Scientist: The target is an RNA-binding protein from Flavobacteriaceae, or possibly one domain of it. The site is a mostly helical stretch near its N-terminus.

Target sequence: MPKRHSEHLSLGDALKEFISENKLQKGIDKVDVRTAWTNLMGNGVNNYTTAVDLVNDTLYVSLSSSVLRQELSLGKSKIIAMLNEELGKDLIKKLVLR

Starting 79-residue minibinder: SLFKKTQKKLEKIIKKYIKTKDEKALKKALKKLIVDLQKDLIKNSPDGEYTEDDLAEEKIDKSADQFLRIVKRYLAANQ

Predicted structure:
Amino acid sequence: MPKRHSEHLSLGDALKEFISENKLQKGIDKVDVRTAWTNLMGNGVNNYTTAVDLVNDTLYVSLSSSVLRQELSLGKSKIIAMLNEELGKDLIKKLVLR
Amino acid sequence: SLFKKTQKKLEKIIKKYIKTKDEKALKKALKKLIVDLQKDLIKNSPDGEYTEDDLAEEKIDKSADQFLRIVKRYLAANQ
Repeated sequence: MPKRHSEHLSLGDALKEFISENKLQKGIDKVDVRTAWTNLMGNGVNNYTTAVDLVNDTLYVSLSSSVLRQELSLGKSKIIAMLNEELGKDLIKKLVLR
Repeated sequence: SLFKKTQKKLEKIIKKYIKTKDEKALKKALKKLIVDLQKDLIKNSPDGEYTEDDLAEEKIDKSADQFLRIVKRYLAANQ
């Protein structure tokens, strides 16, 4: 009687199964995107960041500085690329600064 | 990532269970893990996708029973 198939079975696989059955992946992605923003943007930007919300494939970032909002708007494509690289997957397709 | 952090917590829980063979402690630890995960999801859900209703005792207990069954299946397959 085989005890294993060719597929690797790990606690990571058990966790993936739990997440899938409870449909938690979207929520986990929202947390990870918020963390990625904090890690990549630095103190100057983070001090003015009041909200980071992933809705579908659009990241909404609220900033309390209109000057910073203007400055970041010039580099939206680069910011998206940096965030997705940090996340290890292409979660973000659009960045909205508000 | 939240997945990786949760996986590391799960690994510690399972390591302790293998040592103690205490199934009641295992379910209790899995329950706490689910609560911690749900709290993180609620905190990051301004649109209300995850709410305090997801922390209701009966929902958490059912989710813990499900997770316990999954974990026990994993452990049985890897003896």

How is each change judged?

Colleague: Structures and outcomes are all computed predictions, with nothing measured in a lab. Each candidate is compared with the template, the best design so far.

Scientist: True or false: Q79I costs the binder some binding.

Colleague: False; predicted binding is retained. Neither glutamine nor isoleucine at the binder's tip contacts the target steadily. A tie leaves the template unchanged.

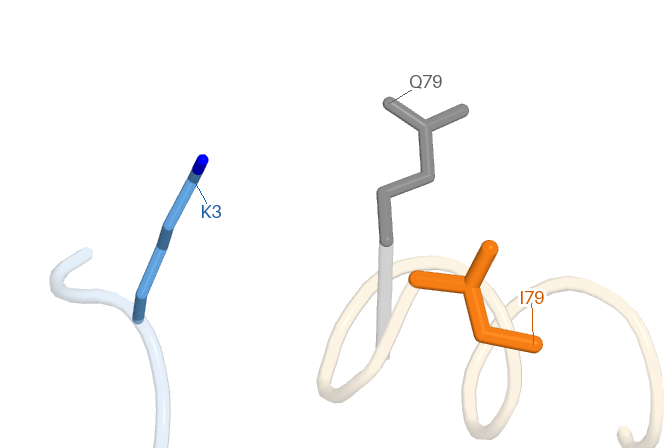
Q79I with target Lys3, showing the old side chain in gray, the new in orange and target residues in blue. In every panel, a dashed line is a polar contact in that particular model; the description keeps to bonds found in a majority of the models.

Scientist: After L41Y and R73Q, how well does it bind?

Colleague: Probably far less well. Binder Leu41 lies against target Leu24, Gly27 and Ile28, while binder Arg73 pairs with target Glu17. Tyrosine may crowd that patch and glutamine lacks the charge, but the candidate has no reliable modelled placement to inspect.

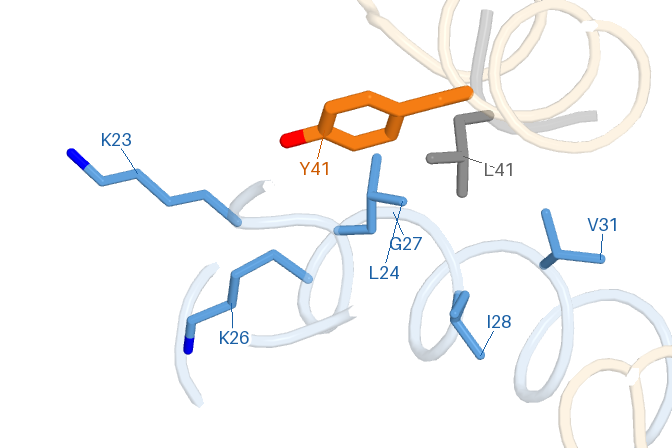
L41Y with target Leu24, Gly27 and Ile28.

Scientist: True or false: F3Y strengthens binding.

Colleague: False; predicted binding is essentially unchanged. Binder Phe3 touches target Gly12, Leu15, Lys16 and Ile19. Tyrosine keeps the Leu15 and Ile19 contacts, which may be the important ones, and adds a backbone hydrogen bond with target Asp32.

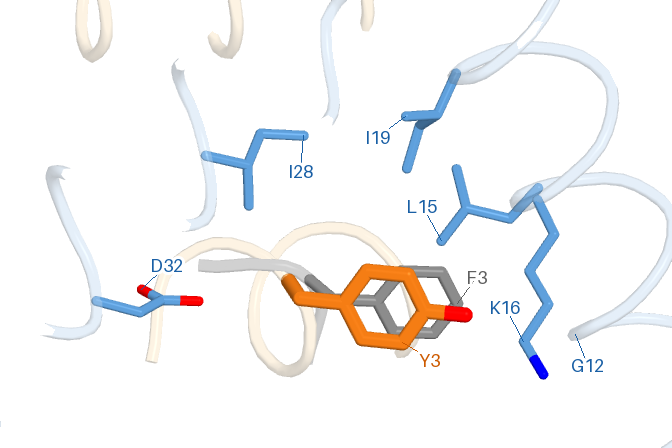
F3Y with target Leu15, Ile19 and Asp32.

Scientist: Compared with the template, does L37Q with I70T improve binding?

Colleague: No, predicted binding declines sharply, and the binder cannot be placed with confidence. Its Leu37 originally grazes target Leu24 and Ile28, and its Ile70 covers target Ala14, Glu17 and Phe18. Both become polar, so either could be responsible.

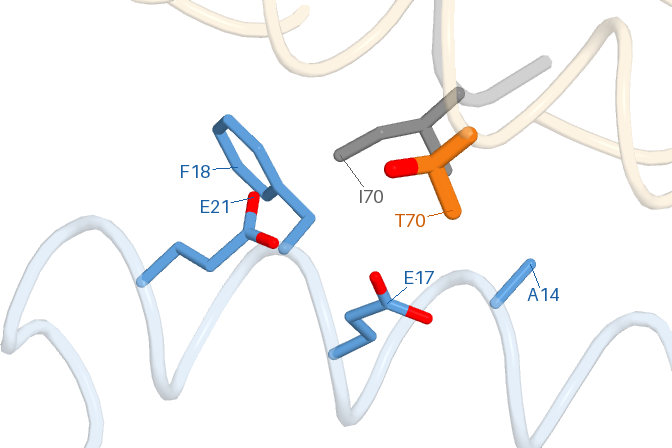
I70T with target Ala14, Glu17 and Phe18.

Scientist: I'm deciding whether to order L41A with N44D. Better or worse?

Colleague: Worse; predicted binding drops. Binder Ala41 reaches only target Gly27, losing Leu24 and Ile28. Binder Asp44 turns a hydrogen bond with target Arg34 into a salt bridge but leaves target Val31. The charge pair apparently cannot repay the lost nonpolar contact.

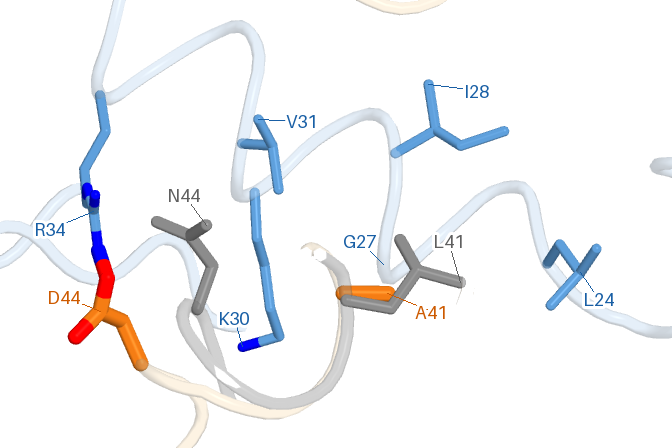
N44D and L41A with target Leu24, Ile28, Val31 and Arg34.

Scientist: True or false: L2F with N44K costs binding.

Colleague: True, much of the predicted binding is lost. Binder Phe2 keeps target Ile28 but loses Val31. Binder Lys44 gives up the side-chain contacts with target Arg34, holding it only through a backbone hydrogen bond. These modest shifts don't fully explain so large a drop.

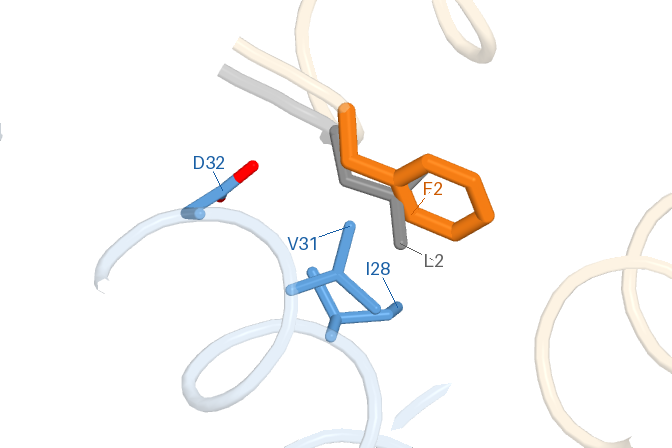
L2F with target Ile28, Val31 and Asp32.

Scientist: After L2W and I70D, how well does it bind?

Colleague: Probably about as well as before. Binder Trp2 trades target Val31 for Leu15 and Ile19. Binder Asp70 loses target Ala14 and Phe18 and sits near the like charge of target Glu21. A gain may be cancelling a loss.

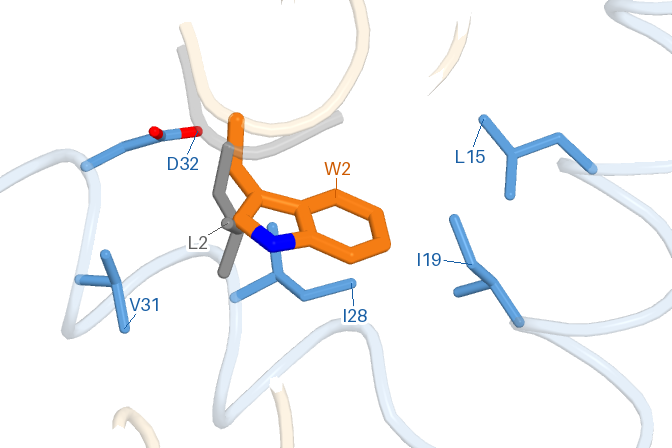
L2W with target Leu15, Ile19 and Ile28.

Scientist: True or false: T6W with A77W strengthens binding.

Colleague: False; modelled binding gets weaker. Binder Thr6 rests on target Leu15, which tryptophan only brushes. Binder Ala77 skims target Lys3 and Leu9, whereas tryptophan finds no lasting partner. The extra bulk seems to fit poorly.

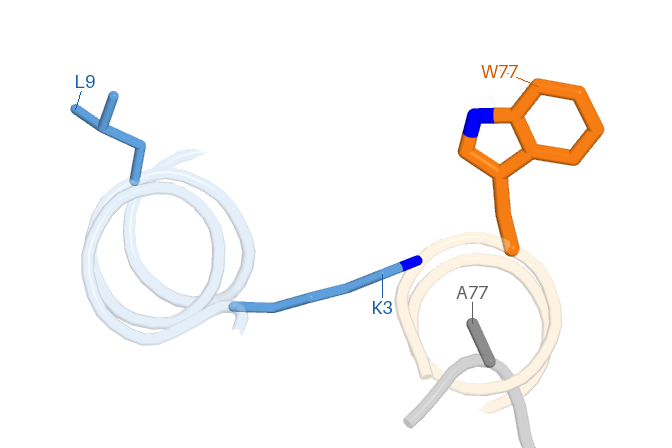
A77W with target Lys3 and Leu9.

Scientist: Against the template, does S63Q with Q66H improve binding?

Colleague: Yes, predicted binding improves, and this becomes the template. Binder Gln63 touches target Phe18, as serine does. Binder His66 keeps the hydrogen bonds to target Glu21 and Asn22 and also leans against Glu21. The larger side chains may cover this helix face better, though neither earns the credit alone.

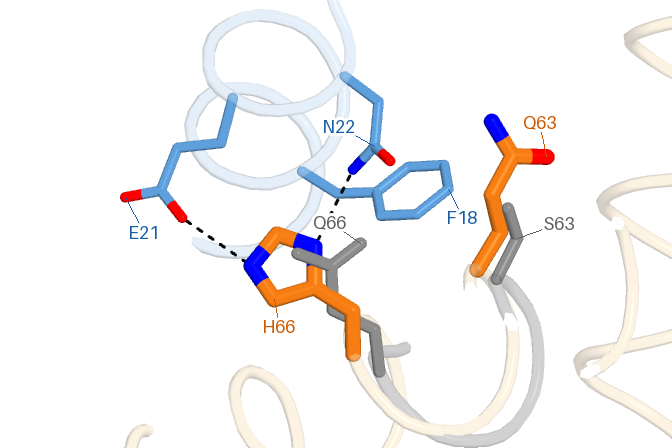
Q66H and S63Q with target Phe18, Glu21 and Asn22.

Scientist: Would E11K with H66Q be a better or worse one to order?

Colleague: Neither, it's predicted to be about the same. Binder residue 11 only grazes target Leu11 with either charge, and the restored Gln66 still meets target Glu21 and Asn22. That hints that the binder's Gln63 matters more than its His66, although E11K clouds the comparison.

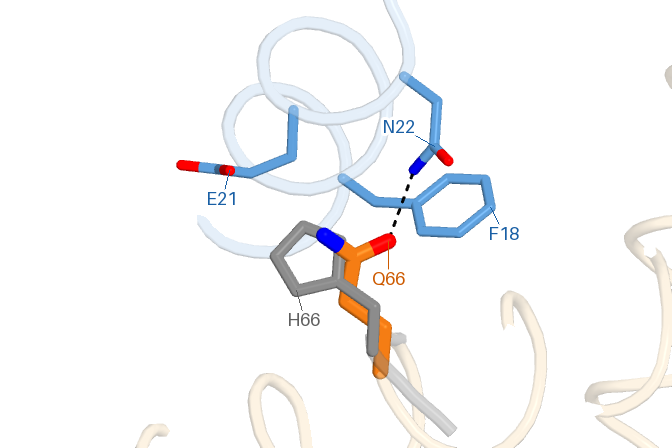
H66Q with target Phe18, Glu21 and Asn22.

Scientist: True or false: E11Q with Q63M costs binding.

Colleague: False; binding is expected to hold. Binder Gln11 settles more fully against target Leu11, and binder Met63 keeps target Phe18 while adding Asn22. Small losses elsewhere, including a hydrogen bond to target Glu21, may offset this.

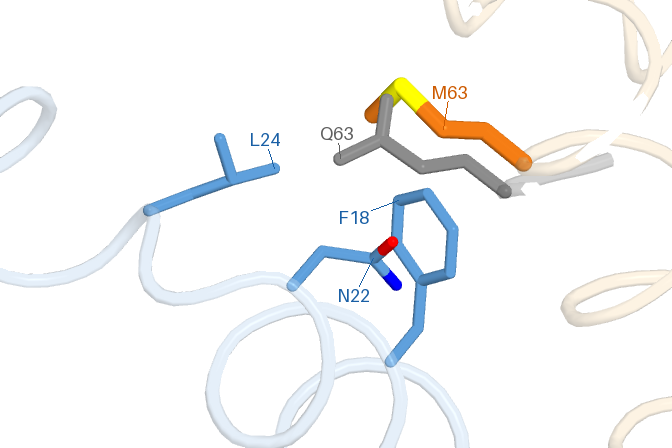
Q63M with target Phe18, Asn22 and Leu24.

Scientist: After H66N, how well does it bind?

Colleague: Probably as well as the template. Asparagine no longer leans on target Glu21 but still hydrogen-bonds to it and to target Asn22. Several polar side chains seem to serve here.

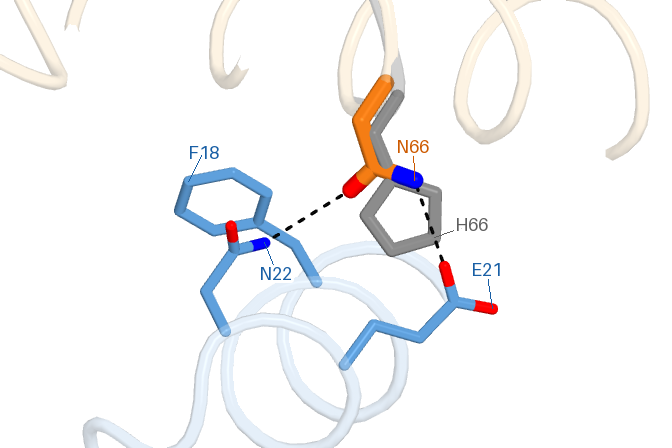
H66N with target Phe18, Glu21 and Asn22.

Scientist: True or false: L37D with D47G strengthens binding.

Colleague: False; predicted binding is far weaker. Binder Leu37 touches target Ile28 in this template, and aspartate loses that contact. Glycine removes binder Asp47's possible repulsion with target Asp53 but may loosen the loop. A charge beside a nonpolar patch is the likelier culprit, though it isn't isolated.

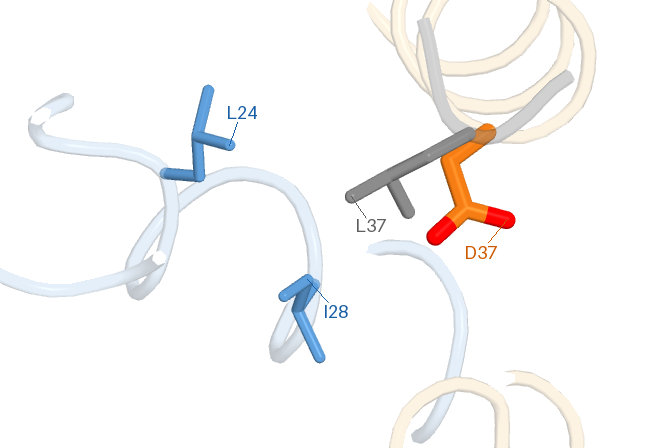
L37D with target Leu24 and Ile28.

Scientist: Does F67L improve on the template's binding?

Colleague: Yes, computed binding improves, and the change is carried forward. Binder Phe67 touches target Leu15 and Phe18, while leucine keeps only Phe18. Elsewhere, binder Tyr50 gains target Leu24 and binder Asp47 pairs with target Lys30. Perhaps the smaller nonpolar side chain lets the surfaces settle together.

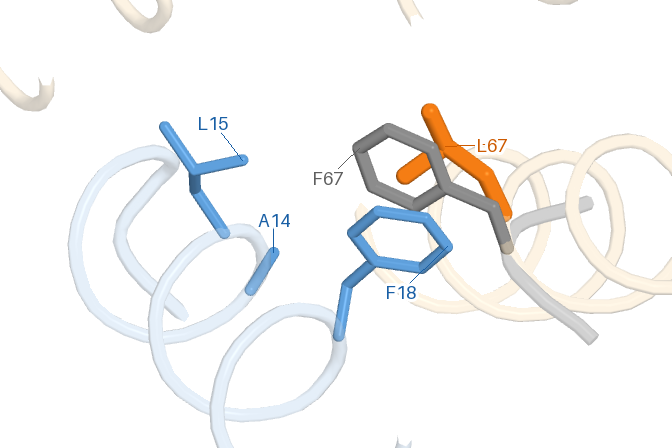
F67L with target Ala14, Leu15 and Phe18.

Scientist: Suppose I order Q38E with Y74I. Better or worse?

Colleague: Worse; predicted binding drops. Binder residue 38 hardly reaches target Leu24 either way. Binder Tyr74 spans target Leu9, Ser10 and Leu11, whereas isoleucine meets Leu9 and Ala14. Losing the ring's broad coverage is a plausible cause.

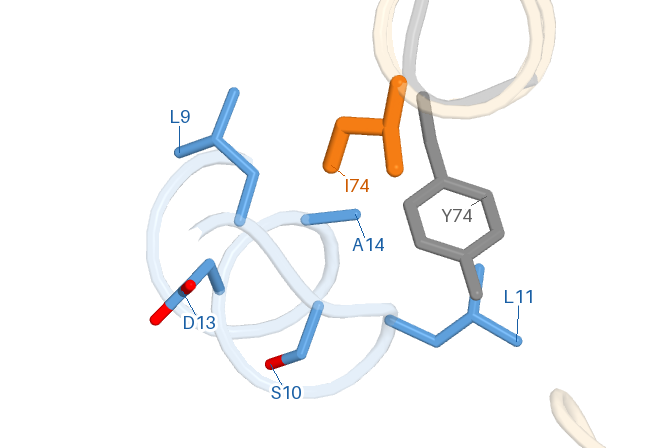
Y74I with target Leu9, Ser10, Leu11 and Ala14.

Scientist: True or false: E49A with L67K costs binding.

Colleague: True, the predicted loss is large, and no dependable bound arrangement emerges. Binder Glu49 only skims target Lys26 and Lys30, so suspicion falls on replacing binder Leu67 with a charge beside target Phe18.

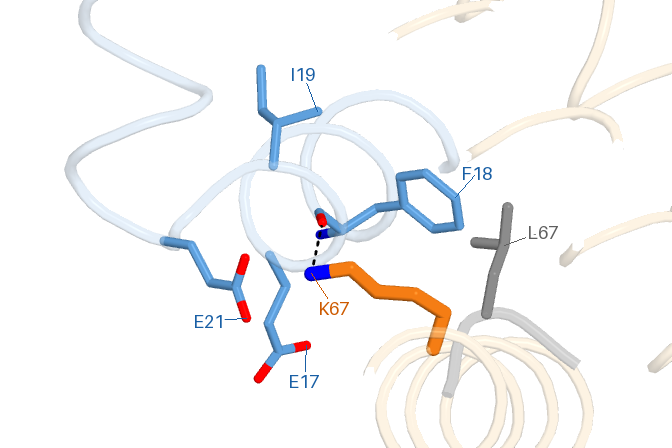
L67K with target Glu17, Phe18, Ile19 and Glu21.

Scientist: After F3Y and Y74H, how well does it bind?

Colleague: Probably far less well. Binder Tyr3 keeps most of phenylalanine's contacts, but binder His74 retains only target Ser10, losing Leu9 and Leu11. Since F3Y alone is neutral on the starting design, the smaller, more polar histidine is the likelier cause.

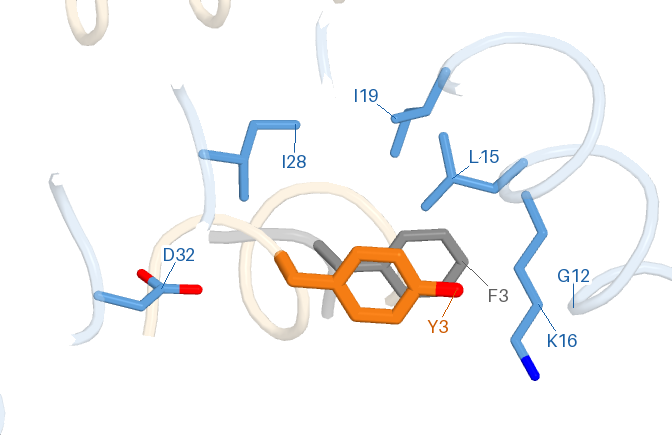
F3Y with target Gly12, Leu15, Lys16 and Ile19.

Scientist: True or false: D40I with E49L strengthens binding.

Colleague: True, predicted binding improves, and both are kept. Binder Ile40, like aspartate, just brushes target Val31. Binder Leu49 lies against target Lys26 and Lys30, which glutamate hardly reaches. Lysine's long hydrocarbon stem can suit a leucine, though removing either negative charge might also help.

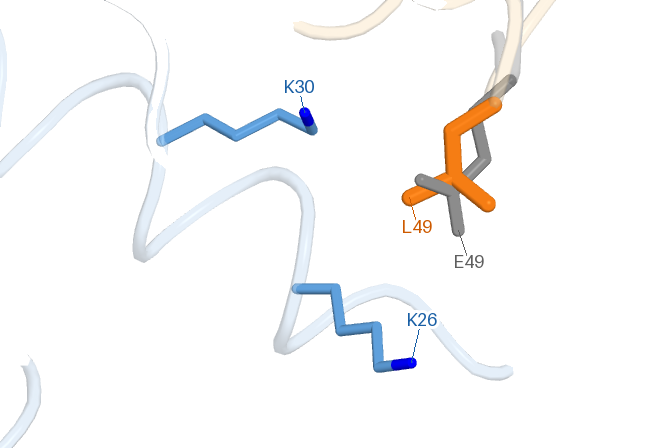
E49L with target Lys26 and Lys30.

Scientist: Which design is best overall?

Colleague: That one, carrying D40I, E49L, S63Q, Q66H and F67L. It is predicted to bind far better than the start, with a confidently modelled interface.

Final sequence: SLFKKTQKKLEKIIKKYIKTKDEKALKKALKKLIVDLQKILIKNSPDGLYTEDDLAEEKIDKQADHLLRIVKRYLAANQ

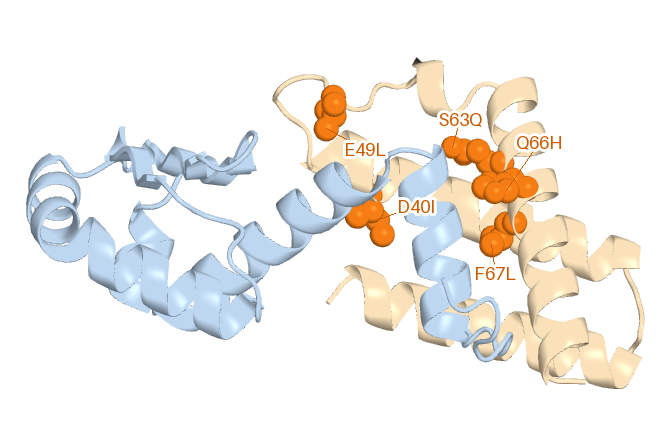
The final complex, with the target pale blue, the binder pale orange and side chains that differ from the start as orange spheres.

Scientist: What does this target want from a binder?

Colleague: The predictions favor well-fitted nonpolar contact along all three binder helices. On the first, Leu2 and an aromatic residue at 3 cover target Leu15, Ile19, Ile28 and Val31. On the second, Leu37 and Leu41 face the target's Leu24 and Ile28 patch. On the third, leucine beats phenylalanine at 67 beside target Phe18, and Tyr74 spans target Leu9 to Leu11.

Around the rim, the favored binder has Asn44 against target Arg34, Arg73 paired with target Glu17, a long side chain at 63 and a hydrogen-bonding one at 66. Its Ile40 and Leu49 are favored as a pair.

The predictions argue against polar residues at binder position 37, lysine at 67, resizing Leu41, charging position 44, shrinking Tyr74, and tryptophans at 6 and 77. All of those warnings come from paired changes, so the blame on any single position remains an inference.